The target was an ABM domain-containing protein from Pseudomonadota, and the sequence used may represent only one domain of it. The binder was a nanobody (VHH) of 125 residues. All structures and binding outcomes described here were computational estimates, and none was measured.

Target sequence: MILRLWRGRIRTADRQAYADYIGETGGADYRSTPGNLGFQMLFRDLGDGRSEVTTLSWWRTLEDITAFAGADIALARYYPEDDRFLLDRPREVEHHEVSADSLFSPPSPARRDDQRSGAT

Starting nanobody sequence: QVQLQESGGGLVQAGGSLRLSCAASGRTSIVGAMGWFRQAPGKEREFVATIDLSDGSTYYTDSVKGRFTISRDNAKNTVYLQMNSLKPDDTAVYYCAARASAFNLRMTAAQVNYWGQGTQVTVSS

Here is the predicted structure of the unmutated complex.
């Protein structure tokens, strides 16, 4: 499992508008791309009217990311109106091999075994 | 949230030309790429062409390279497919397709976020 990590900065006042925009663009793309396991968008207030934005996306393999990001998966990818929000444009993203995980493979609770935990 | 309207289909003789148009409306700010698929009777939808709406980069399926040209008019939220040297095998319903990203222009049907209703193109011998 691979984590693709992007990080950038926005004005704090734009948090909700940016989250809505990315939900309609990147969220749609992640859901339609085979091998994507999920995504999260994180905000951290920097205290100076800016917020740091981190996007995390989880993938089965590096190769599966090419259907999303194209052949050069190290490049950061930007949606049509990102420039209205972003205070910077990082050129590259990070890819991390996930070696320990309890988020996508939680401990199985003892219950009806074939069941579901209904926990998804 | 995005609606696509095709036009320009019809009947044409082999060797002739047609120009298809697709106008996008609604929340077009979430669309990064537009393109065309086609479906011949009894076959699956197949990819034809894509254009990146920001930089104009294009990608074509092999069977249409050199004969078809995709282009855009961003002021009108419209893409065009100029189809030249038409063959009977080009007979199909042509569907406009839109996607949030242009990061990979080789678009599969599963990656299409919005479809048009289709326009018939018939190429007679």
């Amino acid at each position: 499992m691979i984590l693709r990590l992007w990080r950038g900065r926005i004005r704090t006042a734009d948090r909700q508008a940016y989250a809505d925009y990315i939900g309609e663009t990147g969220g749609a793309d992640y859901r339609s791309t085979p091998g994507n396991l999920g995504f999260q968008m994180l905000f951290r207030d920097l205290g100076d009217g800016r917020s740091e934005v981190t996007t995390l996306s989880w993938w089965r393999t590096l190769e599966d990311i090419t259907a999303f990001a194209g052949a050069d998966i190290a490049l950061a990818r930007y949606y049509p109106e990102d420039d209205r929000f972003l205070l910077d444009r990082p050129r590259e993203v990070e890819h991390h091999e996930v070696s320990a995980d309890s988020l996508f493979s939680p401990p199985s609770p003892a219950r009806r075994d074939d069941q579901r935990s209904g926990a998804t | 949230q995005v609606q696509l309207q095709e036009s320009g289909g019809g009947l044409v003789q082999a060797g002739g030309s047609l120009r298809l148009s697709c106008a996008a409306s609604g929340r077009t700010s979430i669309v990064g790429a537009m393109g065309w698929f086609r479906q011949a009777p009894g076959k699956e939808r197949e990819f034809v062409a894509t254009i990146d709406l920001s930089d104009g980069s294009t990608y074509y399926t092999d069977s249409v390279k050199g004969r078809f040209t995709i282009s855009r008019d961003n002021a009108k939220n419209t893409v065009y497919l100029q189809m030249n040297s038409l063959k009977p095998d080009d007979t199909a319903v042509y569907y406009c397709a839109a996607r949030a990203s242009a990061f990979n222009l080789r678009m599969t049907a599963a990656q299409v976020n919005y479809w048009g209703q289709g326009t018939q193109v018939t190429v007679s011998s």

Residues were numbered sequentially along each chain, without an antibody numbering scheme. The site on the target combined helical residues (Y21, E24, T25, A28, D29, S32 and T66 to A69) with loop residues (T33, G70 and R77 to E81), presenting acidic side chains among aromatic and small ones. The nanobody approached it through CDR1 and CDR3. A script chose the replacements, all in the nanobody, and each variant was made from and compared with the best design up to that point, termed the working design.

The first variant was G32->D + N104->D. In CDR1, G32 grazed the target's P80, while N104 in CDR3 hydrogen-bonded to the backbone of the target's T66. The variant underperformed the starting design by a wide margin in silico, and no reliable pose emerged. Added negative charge may have been unwelcome at an acidic site, although neither replacement was tested alone.

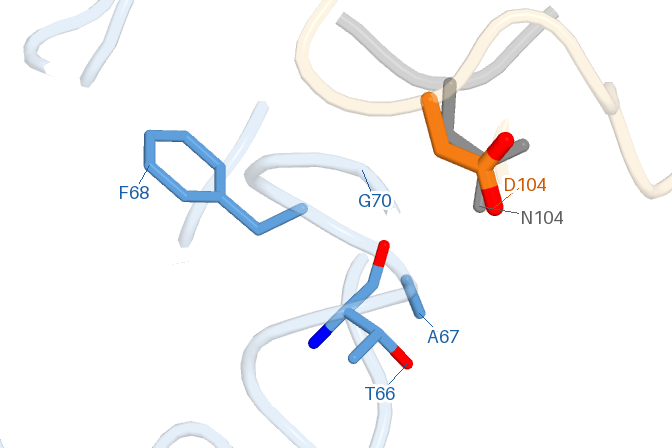
N104->D superimposed on the earlier design's pose, with the old side chain in gray, the new one in orange, and target residues T66, A67, F68 and G70 in blue. Each close-up shows one of several predicted models, with close polar atoms joined by dashes; the text goes by what most predictions agree on, which may be fewer bonds.

S29->H altered a CDR1 serine that lay against the target's E81. Predicted performance was essentially unchanged, and serine was retained. Histidine kept the E81 contact and also reached the target's Y21, so there appeared to be room for a ring but little to gain from it.

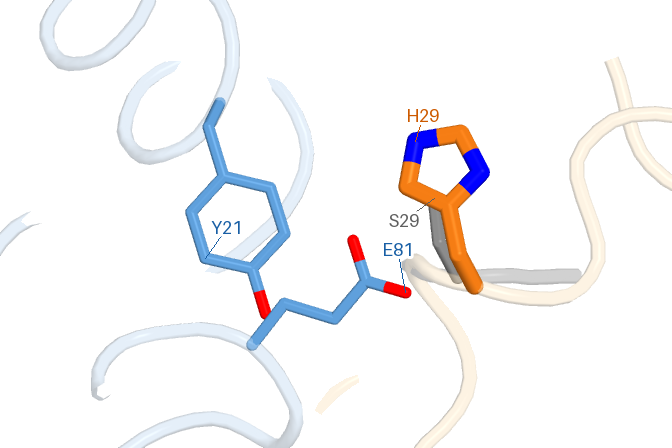
S29->H beside target residues Y21 and E81.

In R27->K + A100->Y, the CDR1 arginine had formed a salt bridge with the target's E24, and the CDR3 alanine had rested on the target's T25 and Y79. This pair outperformed the starting sequence in silico and became the working design. K27 preserved the salt bridge, while Y100 extended the alanine's contacts to E24 and A28. The broader coverage of the helix by an aromatic ring was a plausible cause, though the lysine's share was not isolated.

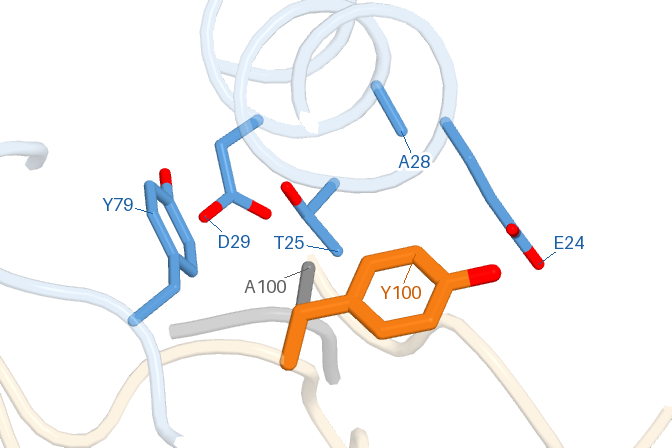
A100->Y among target residues E24, T25, A28, D29 and Y79.

Next came S29->N + S101->G. In the working design, the nanobody's S29 both touched and hydrogen-bonded to the target's E81, and S101 in CDR3 hydrogen-bonded to the target's D29 while lying against Y79. In silico the variant underperformed severely, and it was discarded. Its binding mode could not be modelled with confidence, which left open whether either replacement or only their combination was responsible.

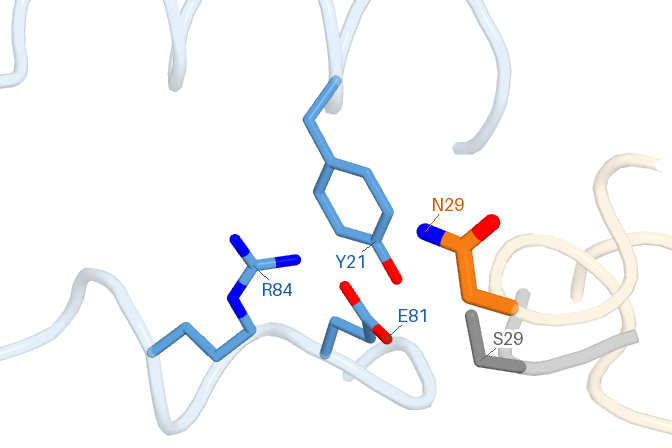
S29->N near target residues Y21, E81 and R84.

F103->R replaced a CDR3 phenylalanine nestled among the target's F68, A69, R77, Y78 and Y79. The result was a steep computed decline, with no dependable pose. A flexible, charged side chain probably could not substitute for a nonpolar ring in this largely aromatic patch, particularly next to the like charge of R77.

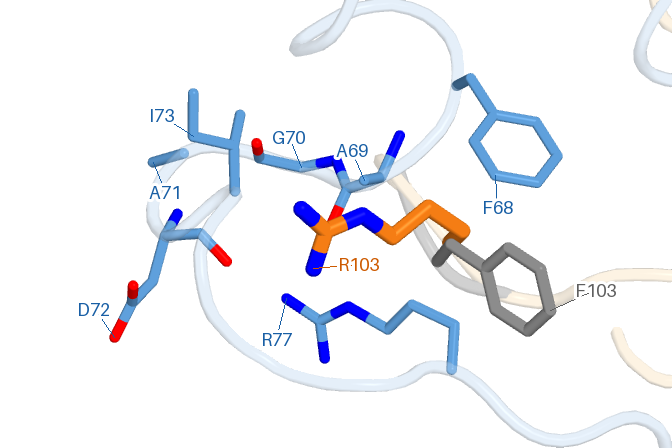
F103->R superimposed on the earlier design's pose, with target residues F68, A69, G70, A71, D72, I73 and R77.

Y100->I exchanged the tyrosine spanning the target's E24, T25, A28 and Y79 for a branched aliphatic residue. It underperformed in silico, so tyrosine stayed. Isoleucine reached only T25 and Y79. Elsewhere, the nanobody's K27, I30 and R99 gained contacts with the target's E24, T25 and A67 backbone, respectively, while S29 lost its packing on E81 and S101 its packing on Y79. Hydrophobicity alone apparently did not make up for the reach of the ring.

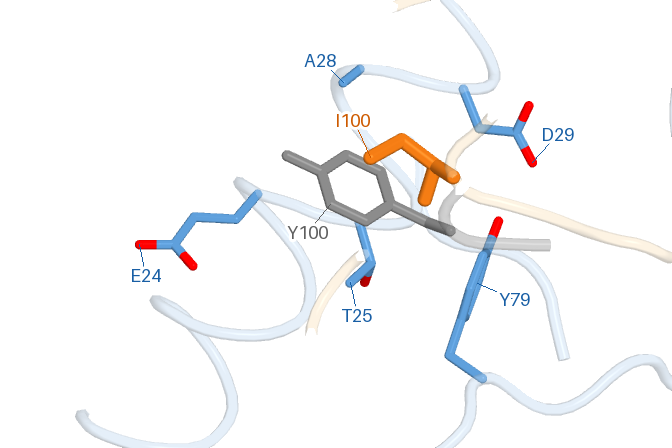
Y100->I with target residues E24, T25, A28, D29 and Y79.

R99->L + Y100->L changed that same tyrosine and the adjacent arginine, which had bridged to the target's D29 in the starting model but now only brushed it. The working design far outperformed this variant in silico. No credible pose was obtained. Loss of the ring and of a positive charge near D29 could each have contributed.

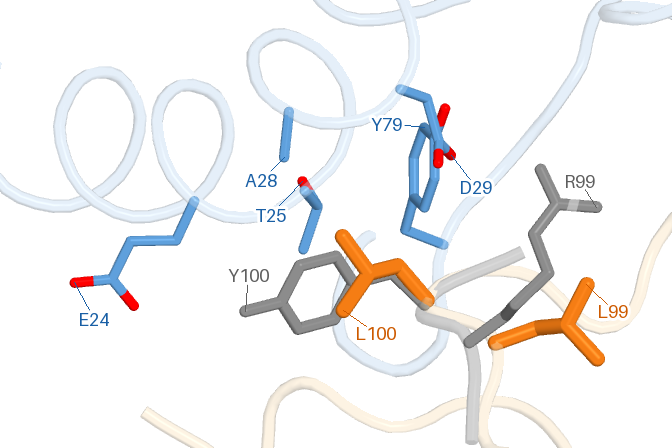
R99->L + Y100->L with target residues E24, T25, A28, D29 and Y79.

A110->V + Y114->R involved peripheral CDR3 residues, the alanine skimming the target's S32 and the tyrosine its E24. The pair underperformed in silico and was dropped. V110 remained marginal to S32, R114 found no stable partner, and the nanobody's I30 gained contacts with Y21 and E24. These shifts did not explain the decline.

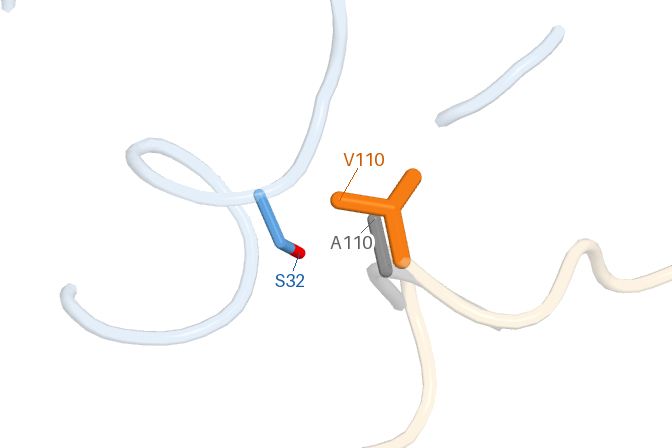
A110->V next to target residue S32.

Y100->L + N113->L removed the ring covering the target's E24, T25, A28 and Y79, together with a CDR3 asparagine in faint contact with A28 and D29. Computed performance fell sharply, and the complex could not be reliably placed. This agreed with a preference for tyrosine at position 100, although leucine beside the charged D29 may also have been costly.

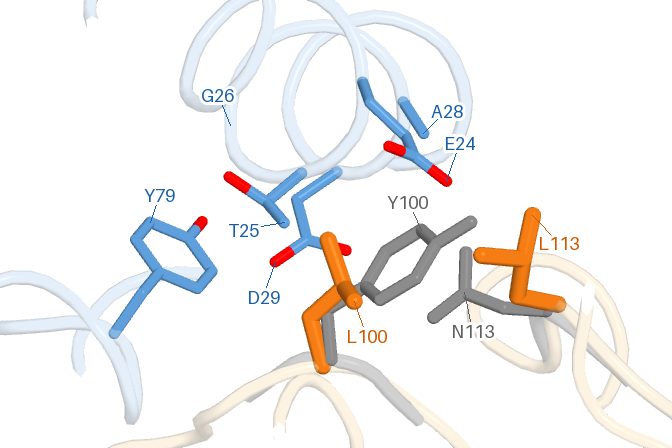
Y100->L + N113->L superimposed on the earlier design's pose, with target residues E24, T25, G26, A28, D29 and Y79.

In K27->N + S101->W, the lysine had paired with the target's E24, and the serine had contacted D29 and Y79. The variant heavily underperformed in silico, yielding no trustworthy pose. Asparagine could not form a salt bridge, and tryptophan was probably too bulky for the space between D29 and Y79, but the two effects could not be separated.

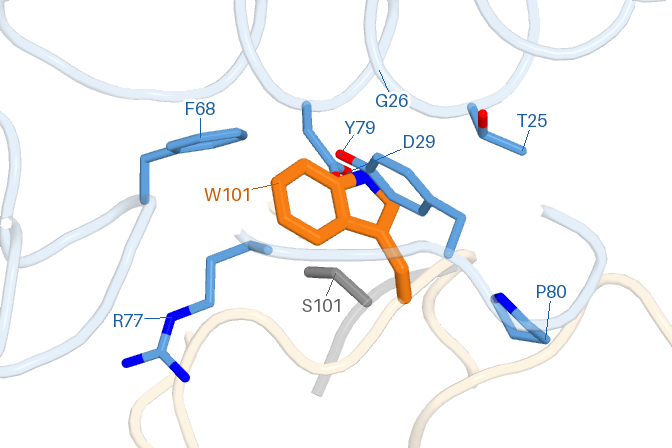
S101->W superimposed on the earlier design's pose, with target residues T25, G26, D29, F68, R77, Y79 and P80.

V31->M + F103->Y combined a CDR1 valine at the fringe of the target's P80 with the phenylalanine set among F68, A69 and R77 to Y79. A large in silico deficit followed, and the pose was uncertain. The patch may have been unable to accommodate even an added hydroxyl, though the longer methionine could also have been at fault.

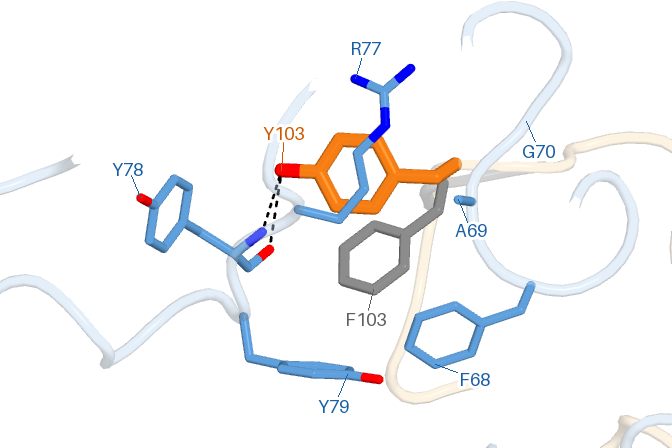
F103->Y among target residues F68, A69, G70, R77, Y78 and Y79.

R99->K changed only the arginine that lightly touched the target's D29. The variant performed on a par with the working design in silico and was not adopted. Lysine made the same glancing contact, suggesting that the two cations were interchangeable in this setting.

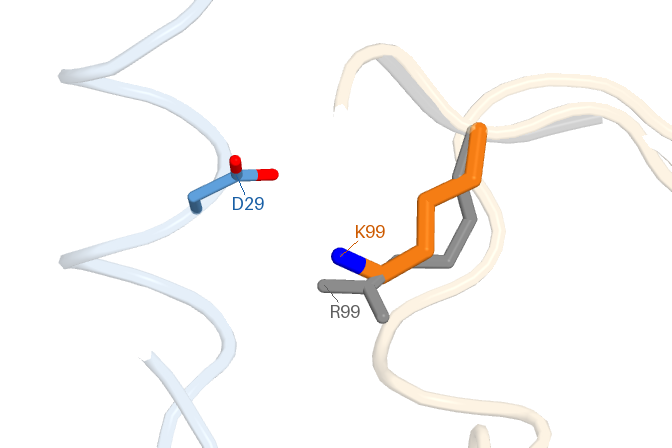
R99->K beside target residue D29.

R99->K + S101->G altered that arginine along with the serine that hydrogen-bonded to the target's D29 and leaned on Y79. Together they outperformed the working design in silico and were carried forward. K99 now formed a salt bridge with D29, G101 bonded to D29 through its backbone, and the nanobody's I30 gained contact with Y21. Because lysine alone had been neutral, the gain appeared to require glycine, which may have let the loop settle around the aspartate. The earlier decline with S29->N + S101->G therefore probably arose from the asparagine, or from pairing glycine with R99.

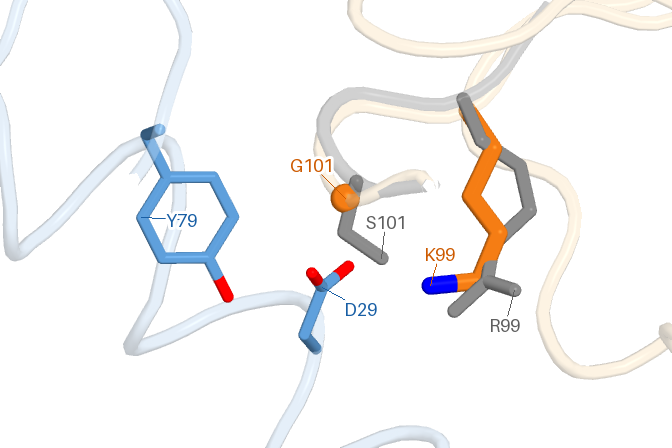
R99->K + S101->G with target residues D29 and Y79.

K99->R + N113->A replaced the lysine bridging to the target's D29 and the asparagine that grazed A28 and D29. The variant neither outperformed nor underperformed appreciably in silico, and the working design stood. R99 hydrogen-bonded to the backbone of the target's A67 instead, and A113 made no persistent contact. Either the new bond or the smaller residue at position 113 may have offset the lost salt bridge.

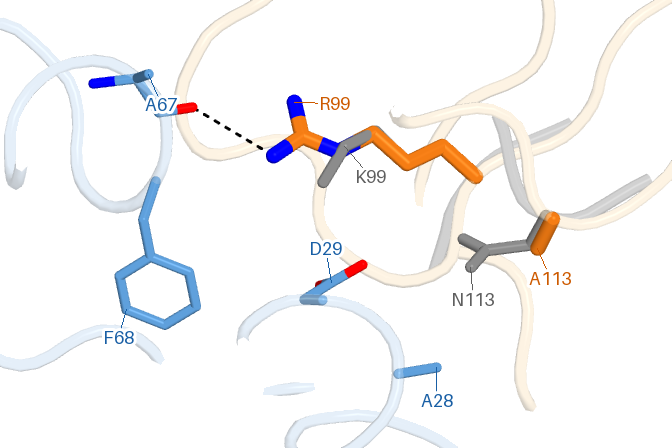
K99->R + N113->A with target residues A28, D29, A67 and F68.

N113->S shortened the same asparagine at the margin of the target's A28 and D29. It outperformed the working design in silico and took its place. Serine only skimmed A28, but the nanobody's I30 gained contacts with T25 and E81. The benefit thus seemed indirect, perhaps because a smaller side chain allowed CDR1 to sit closer.

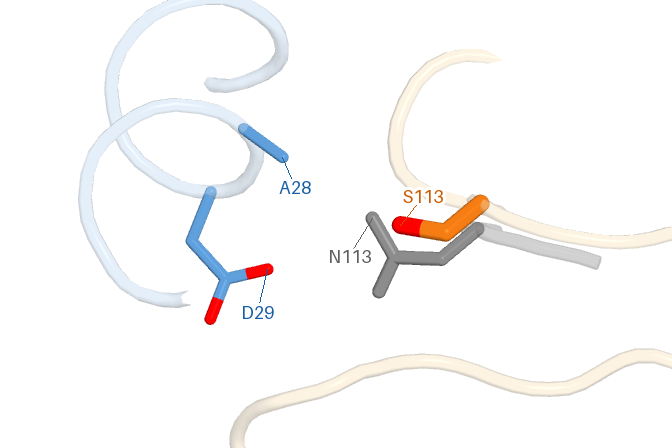
N113->S near target residues A28 and D29.

In I30->V + G101->S, the CDR1 isoleucine had packed against the target's Y21, E24, T25 and E81, and the glycine backbone had bonded to D29. This variant underperformed by a large margin in silico and was set aside. V30 made only tenuous contact with Y21, P80 and E81. S101 restored the serine's contacts with D29 and Y79, and Y100 gained a hydrogen bond to E24, but the salt bridge from K99 to D29 disappeared. Both looser CDR1 packing and the lost ion pair may have contributed.

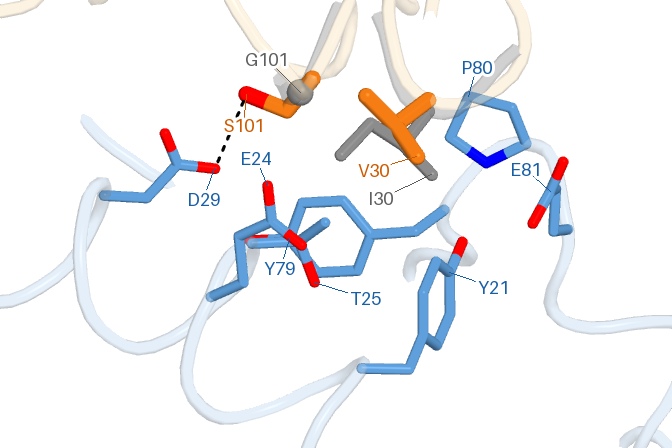
I30->V + G101->S with target residues Y21, E24, T25, D29, Y79, P80 and E81.

Y100->K put a cation in place of the ring lying across the target's E24, T25, A28 and Y79. In silico it fell far short of the working design and gave no convincing pose. Despite the nearby acids, this position apparently called for a broad packing surface more than a charge.

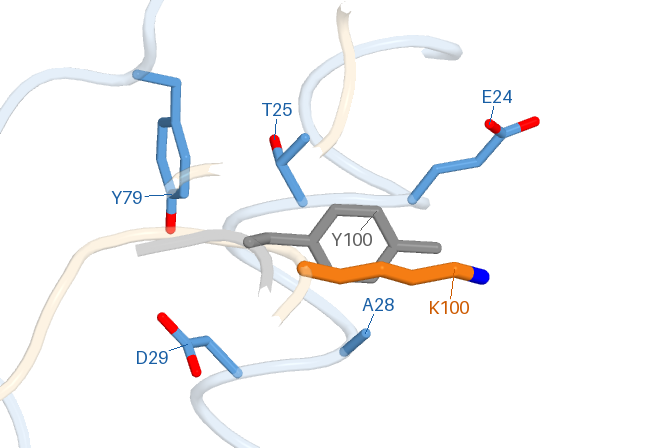
Y100->K with target residues E24, T25, A28, D29 and Y79.

The best design overall carried R27->K + R99->K + A100->Y + S101->G + N113->S. It greatly outperformed the starting nanobody in silico, and its interface was predicted with confidence.

Final nanobody sequence: QVQLQESGGGLVQAGGSLRLSCAASGKTSIVGAMGWFRQAPGKEREFVATIDLSDGSTYYTDSVKGRFTISRDNAKNTVYLQMNSLKPDDTAVYYCAAKYGAFNLRMTAAQVSYWGQGTQVTVSS

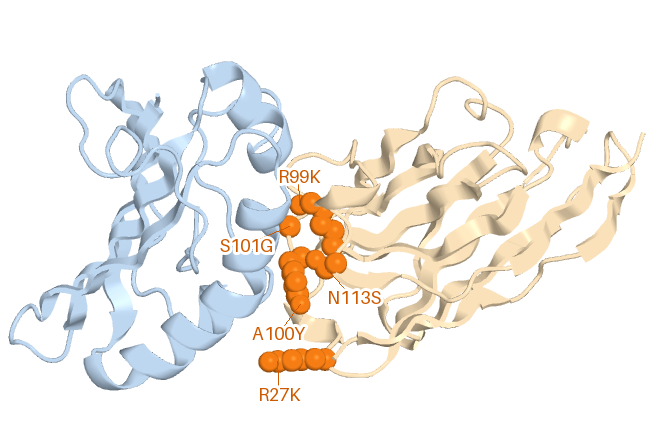
The whole final complex, with the target in pale blue, the nanobody in pale orange, and side chains that differ from the start as orange spheres.

Taken together, the predictions favored an interface built on two aromatic nanobody residues: F103 among the target's F68, A69 and R77 to Y79, and Y100 across its E24, T25, A28 and Y79. The nanobody's I30 added packing against Y21, E24, T25 and E81. Around these, the favored design met the target's acids with K27 at E24, S29 at E81, and K99 and the G101 backbone at D29, while its N104 and Q111 hydrogen-bonded to the target backbone at T66 and A67. Arginine could also serve at nanobody position 99, and a small serine was preferred to asparagine at 113. The clearest replacements to avoid were arginine at 103 and isoleucine or lysine at 100. On the weaker evidence of paired replacements, the predictions also disfavored leucine at 100, tyrosine at 103, a bulky residue at 101, a shorter one at 30, loss of positive charge at 27 or 99, and added acidic residues facing this already acidic site.